Recognition of bacterial YjdM by a small helical binder

A phenylalanine sits in a loop near the end of the bacterial protein YjdM, its aromatic ring among isoleucines, lysines and acidic residues. This mostly loop-built patch was the site addressed by a three-helix minibinder of 63 residues.

Target sequence: MSALPNCPQCNSEYTYEDGTVYICPECAHEWSANSSETDTDKLVIKDSNGNLLQDGDSITVIKDLKVKGSSSVVKVGTKVKNIRLVEGDHDIDCKITGIGPMKLKSIFVKKA

Starting binder: SNDDDDSPETRRLAELIAQEAVEAKRAGNLKKLRGIINWVGTELADQDPKLARKAQRKLRRRL

This is the structural model for those sequences.
Amino acid sequence: MSALPNCPQCNSEYTYEDGTVYICPECAHEWSANSSETDTDKLVIKDSNGNLLQDGDSITVIKDLKVKGSSSVVKVGTKVKNIRLVEGDHDIDCKITGIGPMKLKSIFVKKA
Amino acid sequence: SNDDDDSPETRRLAELIAQEAVEAKRAGNLKKLRGIINWVGTELADQDPKLARKAQRKLRRRL
């Protein structure tokens, strides 16, 4: 299986991989082989309506959510500011006034 | 909705959960796929048992 890309400068097919970079022998161009600078910035997380979310966004909770280990409930209509997007078993880390740190699934929120 | 266990909101949310899992499987992100299945059977089941059951049925059919 051939996985080597053509040179983005001269479109040469003679590119080769040298550790973490690709090198074009035709124009001496070097570019990254296996990682962009921030792969975590490629998180595509959408709210319940399909709107893209970003770190620092504000969202509104669309469903009552029980707080694990507490009798508190995050009520529908609760606004949450300055969210942090994460990959894993949930989509959003945030802090909710009166409750503290909270983990949310993006399907239970809408972009404010 | 016509059914008391099948509200439009519950149906929509169950579909969104199933769609997220299908997309994770299609993308080969098996860690995310397993995470969704586990979350449905644990956290979501505690939060909203009706939604969790509907989501589990959709997951079984689509995965």
């Amino acid at each position: 299986m051939s996985a080597l890309p053509n040179c983005p400068q001269c479109n040469s097919e003679y590119t080769y991989e040298d550790g973490t970079v690709y090198i074009c022998p035709e124009c001496a161009h070097e570019w990254s082989a296996n990682s962009s600078e921030t792969d975590t910035d490629k998180l595509v997380i959408k709210d319940s309506n399909g709107n893209l979310l970003q770190d620092g966004d504000s969202i509104t909770v669309i469903k009552d959510l029980k707080v694990k280990g507490s009798s508190s409930v995050v009520k529908v209509g609760t606004k949450v500011k300055n969210i942090r997007l994460v990959e894993g078993d949930h989509d959003i880390d945030c802090k909710i006034t009166g409750i503290g740190p909270m983990k949310l699934k993006s399907i239970f929120v809408k972009k404010a | 909705s016509n059914d008391d266990d099948d509200s439009p909101e519950t149906r929509r949310l169950a579909e969104l959960i199933a769609q997220e899992a299908v997309e994770a499987k299609r993308a080969g992100n098996l860690k995310k796929l397993r995470g969704i299945i586990n979350w449905v059977g644990t956290e979501l089941a505690d939060q909203d048992p009706k939604l969790a059951r509907k989501a589990q049925r959709k997951l079984r059919r689509r995965l």

All structures and changes in binding described here were computed, and none was checked by measurement. Mutations always refer to the binder, and each round began from the best design so far.

The first round combined L13F, G35D and E43D. Leu13, in helix 1, lay against target Lys63 and Phe108; in helix 2, Gly35 had no steady partner and Glu43 formed a salt bridge with target Lys68. In the calculation, the trio appeared to boost binding, and it was carried forward. Phe13 also reached target Ile62, Asp43 kept the bridge, and Asp35 met target Asp89 despite their like charges. Binder Lys32 settled against target Gly88 and Asp89. The larger ring plausibly filled the nonpolar patch better, although no mutation could be credited alone.

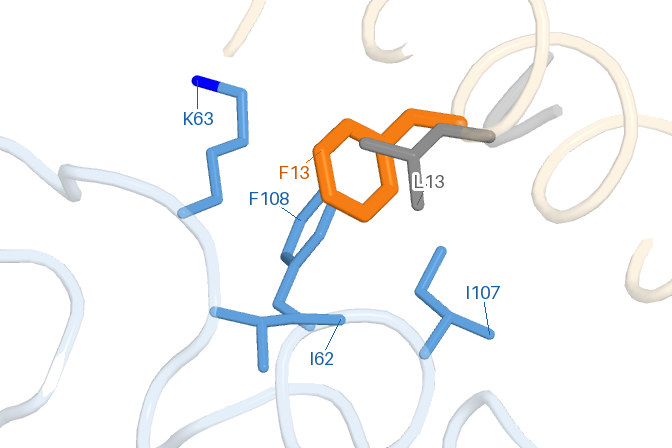
L13F beside target Ile62, Lys63, Ile107 and Phe108, with the old side chain gray, the new one orange and target residues blue. Each close-up shows one of several predicted models, with close polar atoms joined by dashes; the text follows the consensus of the predictions, so the two can differ.

Round two tested Q47D in helix 2, where Gln47 touched target Lys66 and hydrogen-bonded to its backbone. The mutation was predicted to stabilize the complex and was kept. Asp47 gave up the hydrogen bond but stayed against the lysine. A negative charge probably suited this lysine-rich edge, though no new salt bridge appeared.

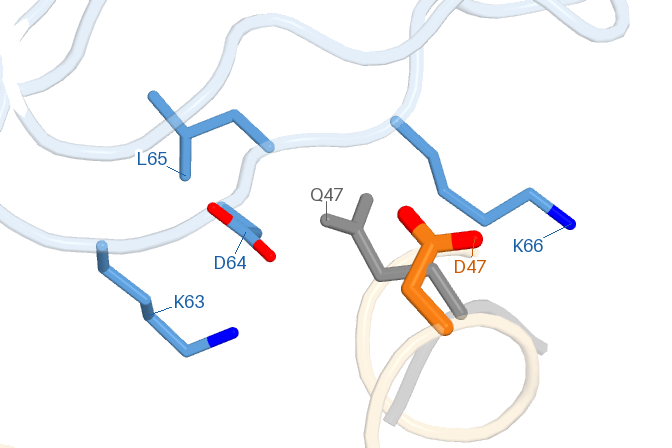
Q47D with target Lys63, Asp64, Leu65 and Lys66.

In round three, D3E lengthened a residue in the opening loop that had no lasting target contact. The variant roughly kept its predicted affinity and was not adopted. Glu3 likewise found no partner, as might be expected of a conservative change away from the interface.

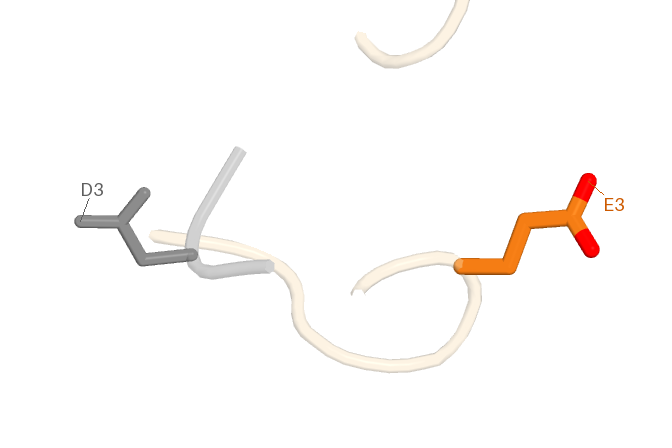
D3E, with no target residue close enough to be drawn.

Round four introduced N2P in the same loop, with K58L and R61E in helix 3. None of the old residues engaged the target. Modelled binding improved, and this became the best design so far. The new residues made no steady contacts either, leaving the gain unexplained, although a lower positive charge may have helped near the target's lysines.

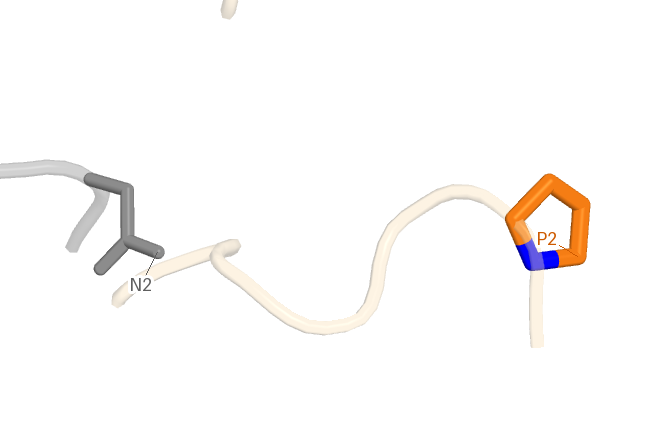
N2P, with no target residue in drawing range.

Round five placed K25Y and A27G at the end of helix 1 and G28N in the following loop, all at positions without stable target contacts. The set appeared neutral in the calculation and was left behind. The replacements also stayed clear of the target, suggesting that this corner contributed little directly.

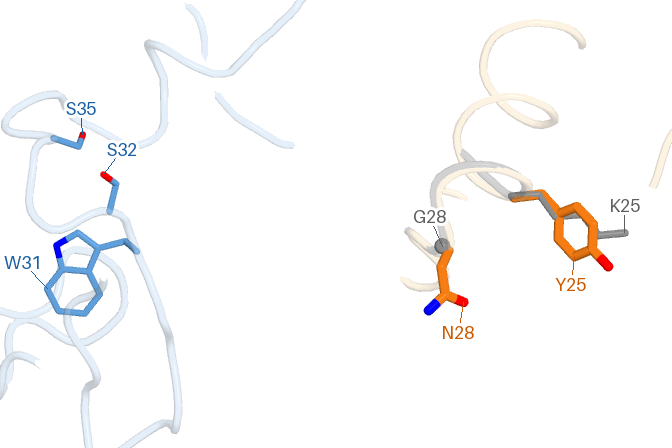
G28N and K25Y with target Trp31, Ser32 and Ser35.

Round six paired D4F in the opening loop with K54A in helix 3, replacing charged residues that had no regular partner on the target. The predicted outcome was a more stable complex, and both were retained. Neither Phe4 nor Ala54 joined the interface, so the contacts offered no explanation.

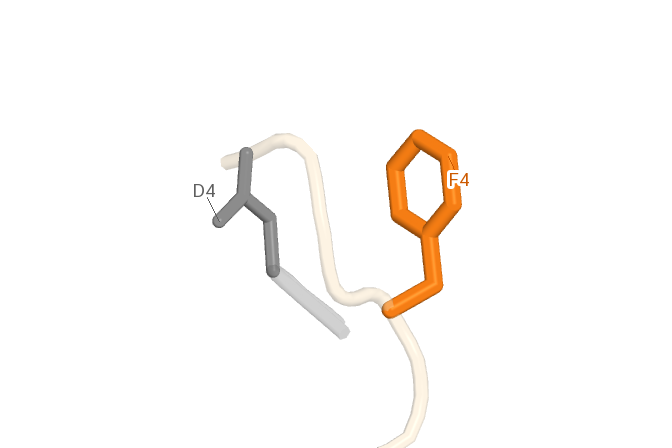
D4F, with no target residue near enough to show.

Round seven brought together L16T, E20Y and D48M. In helix 1, Leu16 rested on target Ser48 and Ile107, while Glu20 bridged to target Lys105 near Asp91. The binder's loop residue Asp48 paired with target Lys63. The variant lost much of its predicted affinity and was discarded. It could not be placed reliably on the target; removing both acidic partners while shrinking a nonpolar contact may have been too much at once.

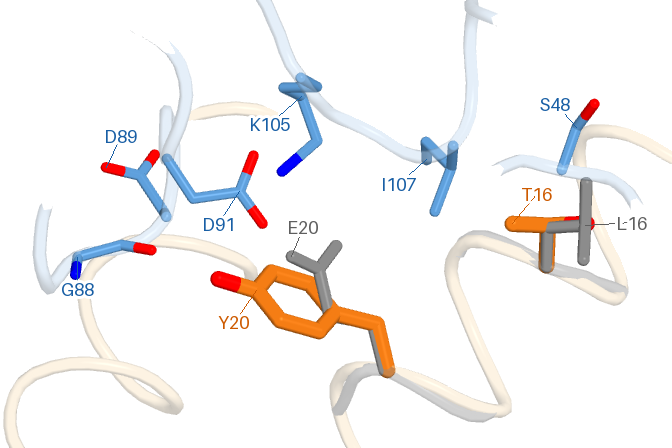
E20Y and L16T laid onto the earlier pose, near target Ser48, Asp91, Lys105 and Ile107.

Round eight made R12K, F13L and D47Q. Arg12, in helix 1, hydrogen-bonded to target Ser48 and Asn49; Phe13 covered target Ile62, Lys63 and Phe108; and Asp47 leaned on target Lys66. Computed binding was severely impaired, and the variant was dropped. Lys12 only grazed the arginine's partners, Leu13 lost Ile62, and the binder shifted, breaking its Glu20 bridge. Gln47 regained its backbone hydrogen bond, but round two had already favored aspartate there.

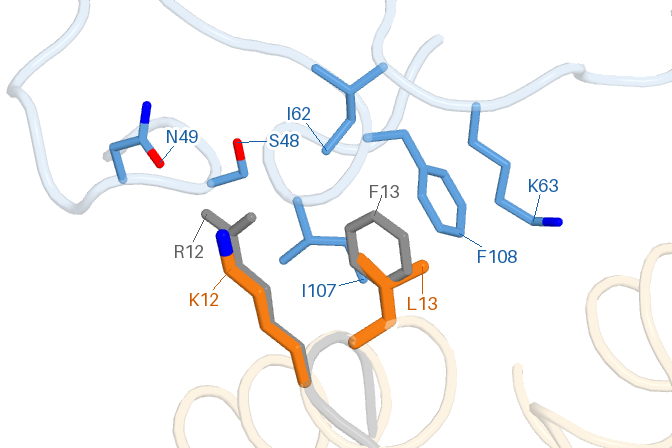
F13L and R12K with target Ser48, Asn49, Ile62, Lys63, Ile107 and Phe108.

Round nine combined R12K, L16V and D35N, altering the arginine bonded to target Ser48 and Asn49, the leucine against target Ser48 and Ile107, and the aspartate beside target Asp89. In the model, these appeared to compromise binding badly and were not kept. Lys12 had no steady partner, Val16 retained only Ile107, and Asn35 merely brushed target Gly88. The pose moved and the Glu20 bridge opened, perhaps because the smaller side chains held helix 1 less securely.

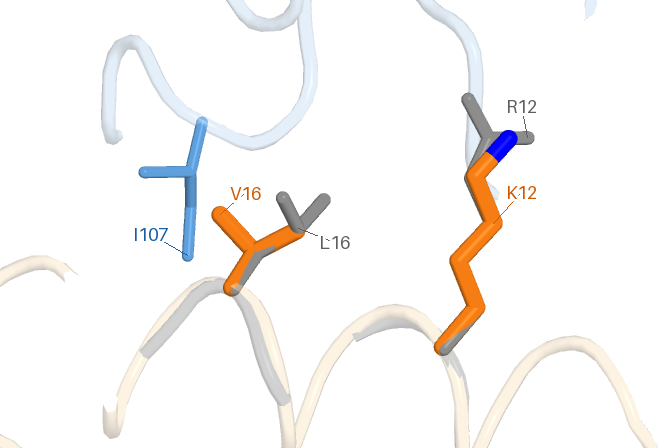
L16V and R12K with target Ile107.

Round ten tested I17A alone, at a helix 1 residue seated against target Ile107. It was predicted to destabilize the complex, so isoleucine stayed. Ala17 hardly reached Ile107, and the binder shifted, bringing its Trp39 onto that residue while its Asn29 and Lys32 left the target loop spanning Glu87 to Asp89. The bulk of isoleucine probably helped set the angle of docking.

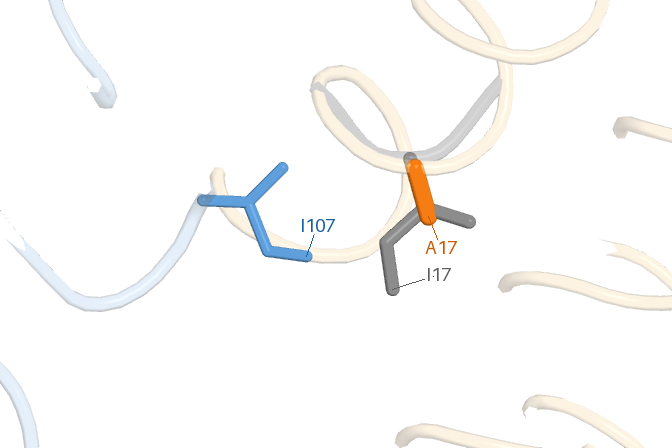
I17A with target Ile107.

Round eleven joined E20Y, K32Q and L51W. Glu20 paired with target Lys105, Lys32 in helix 2 lay along target Gly88 and Asp89, and Leu51 in helix 3 met target Lys63 and Phe108. Predicted affinity fell steeply, and the variant was set aside. No dependable binding arrangement emerged. Tyrosine at position 20 had accompanied the same result in round seven, but lost charge or crowding by tryptophan could also have contributed.

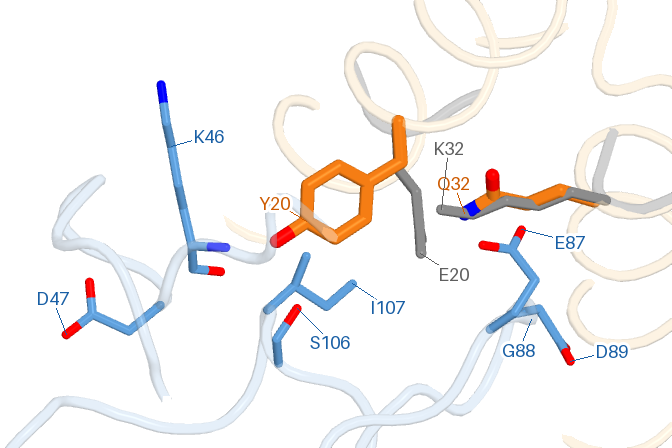
E20Y and K32Q laid onto the earlier pose, near target Glu87, Gly88, Asp89 and Ile107.

Round twelve made F13L, N29R and D35G. Phe13 occupied the patch around target Ile62 and Phe108, the loop residue Asn29 hydrogen-bonded to target Glu87, and Asp35 touched target Asp89. Modelled binding was much poorer, and none was adopted. Leu13 lost Ile62, Arg29 found no partner despite its complementary charge, and Gly35 scarcely met Asp89. Binder Lys32 also came away, suggesting a looser hold on the acidic loop.

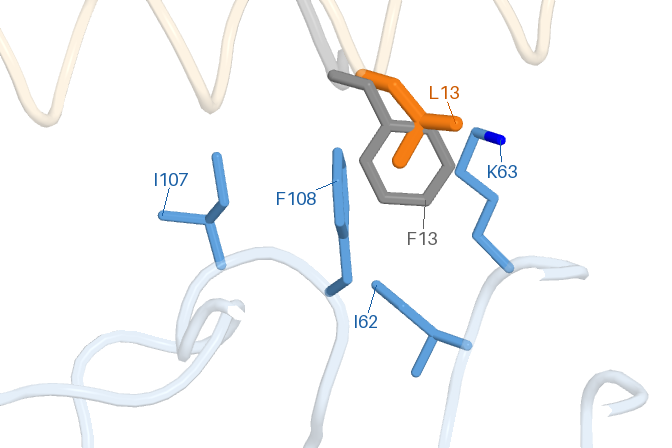
F13L with target Ile62, Lys63, Ile107 and Phe108.

In round thirteen, L51M replaced the leucine against target Lys63 and Phe108. The change appeared neutral in the calculation, and leucine was retained. Met51 kept Lys63 but not Phe108, implying that this contact with the ring was dispensable.

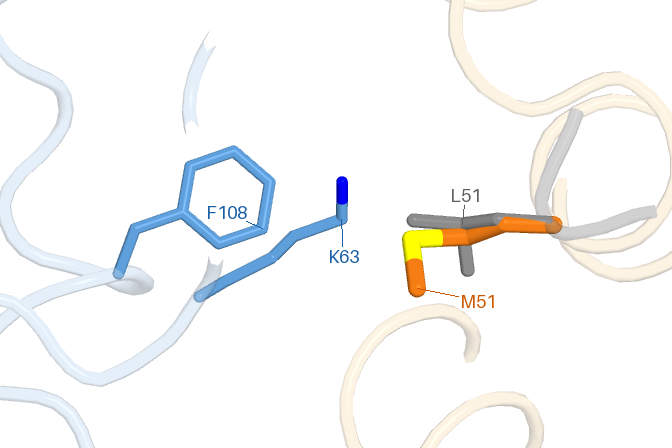
L51M with target Lys63 and Phe108.

Round fourteen paired R12P and N29D. Arg12 had hydrogen-bonded to target Ser48 and Asn49, and Asn29 to target Glu87. The pair was predicted to destabilize the complex greatly and was rejected. Neither replacement held a target contact. Proline cannot donate hydrogen bonds and tends to distort helices, while aspartate was probably repelled by Glu87.

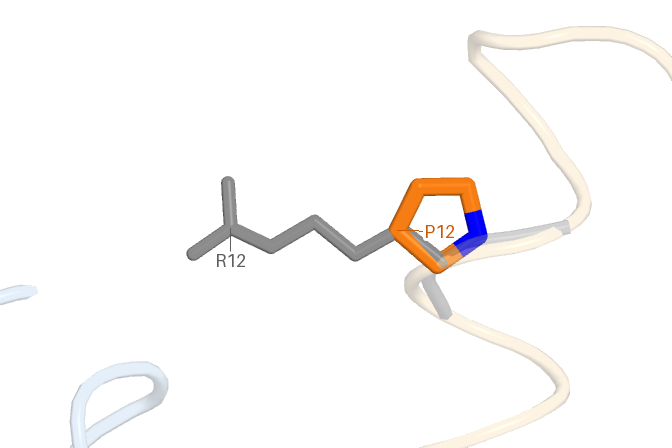
R12P, with no target residue close enough to appear.

Round fifteen introduced E20V, I36W and D43E. Glu20 and Asp43 bridged to target Lys105 and Lys68, respectively, while Ile36 in helix 2 only skimmed target Asp89. The variant kept about the same predicted affinity and did not displace the best design so far. Both bridges disappeared, as did the contacts of binder Asn29 and Lys32, but Trp36 spread across target Lys105 and Ile107. This new packing may have offset the losses.

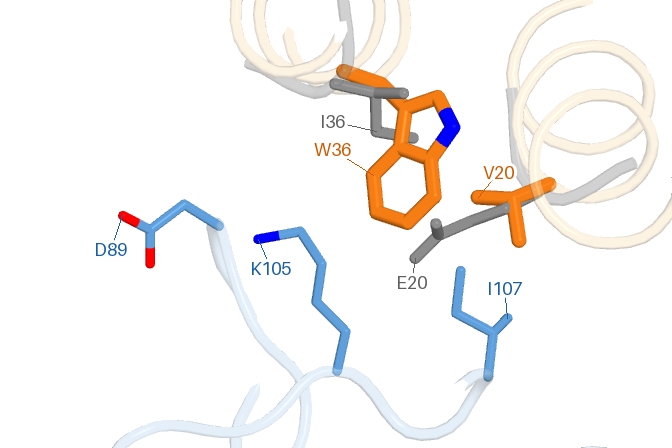
E20V and I36W with target Asp89, Lys105 and Ile107.

Round sixteen combined R12K, F13L and E20Q in helix 1, whose old residues engaged, in turn, target Ser48 and Asn49, the patch around target Phe108, and target Lys105. Computed binding was heavily impaired, and the variant was abandoned. Lys12 bonded only to Asn49, Leu13 missed Ile62, and Gln20 lay against target Ile107 without a salt bridge. Several chemically modest changes had apparently added up.

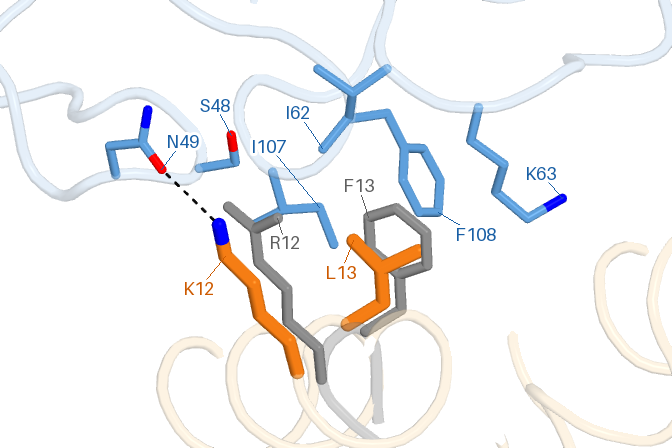
F13L and R12K with target Ser48, Asn49, Ile62, Lys63, Ile107 and Phe108.

Round seventeen applied F13L, D35G and D43E, restoring the starting residues where the binder met target Ile62, Lys63 and Phe108, target Asp89, and target Lys68. In the model, this appeared to weaken binding sharply, and it was not kept. Gly35 and Glu43 had no steady partners, and the pose shifted, opening the Glu20 bridge. Leu13 still touched all the phenylalanine's partners, so reaching Ile62 was evidently not sufficient.

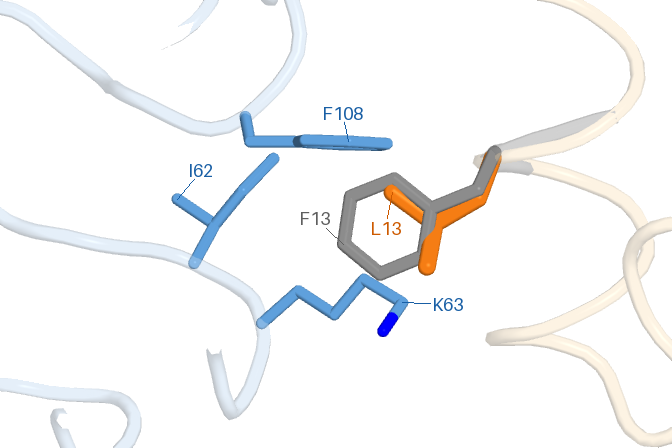
F13L with target Ile62, Lys63 and Phe108.

Round eighteen made F13L, D35S and L58K. Phe13 sat against target Ile62, Lys63 and Phe108, Asp35 adjoined target Asp89, and Leu58 lay off the interface. The predicted outcome was a far less stable complex, and the variant was declined. Ser35 hydrogen-bonded to Asp89 and Lys58 stayed free, but Leu13 lost Ile62, and the binder's Arg12 and Asn29 lost their bonds to target Ser48 and Glu87. Relieving the like-charge pairing apparently could not compensate.

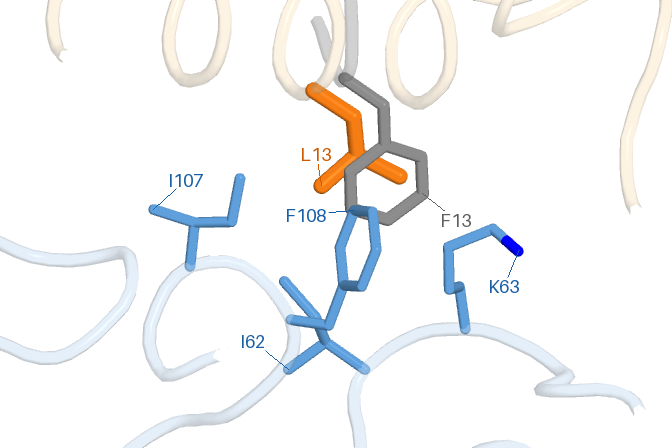
F13L with target Ile62, Lys63, Ile107 and Phe108.

The best design overall was that of round six, carrying N2P, D4F, L13F, G35D, E43D, Q47D, K54A, K58L and R61E. Its interface was modelled with confidence, and its predicted binding was far better than at the start.

Final binder: SPDFDDSPETRRFAELIAQEAVEAKRAGNLKKLRDIINWVGTDLADDDPKLARAAQRLLRERL

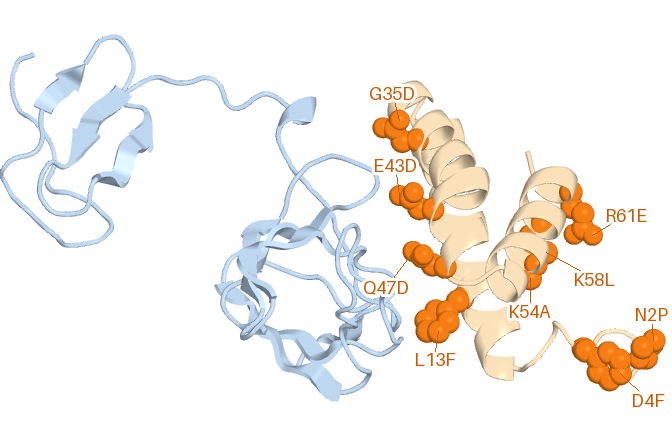
The final complex, with the target pale blue, the binder pale orange and side chains that differ from the start as orange spheres.

The predictions favored a nonpolar core against target Ile62, Ile107 and Phe108, supplied by binder Phe13, Leu16, Ile17, Trp39 and Leu51. Position 17 needed more bulk than alanine, whereas position 51 accepted methionine. Around this core, they favored acidic binder residues facing target lysines: Glu20 to Lys105, Asp43 to Lys68, Asp47 to Lys66 and Asp48 to Lys63. Of these, only Asp47 was tested alone, and the first two bridges could be spared in the variant carrying Trp36.

The polar margins were best served by binder Arg12 bonding to target Ser48 and Asn49, and by binder Asn29, Lys32 and Asp35 along the target's acidic loop. Every variant that replaced Arg12, Phe13 or Asp35 was predicted to bind far worse, though always alongside other mutations. With that caveat, the predictions argued against shrinking the core, putting tyrosine at position 20 or a charge at 29, and removing Asp35 merely because it faced another acid.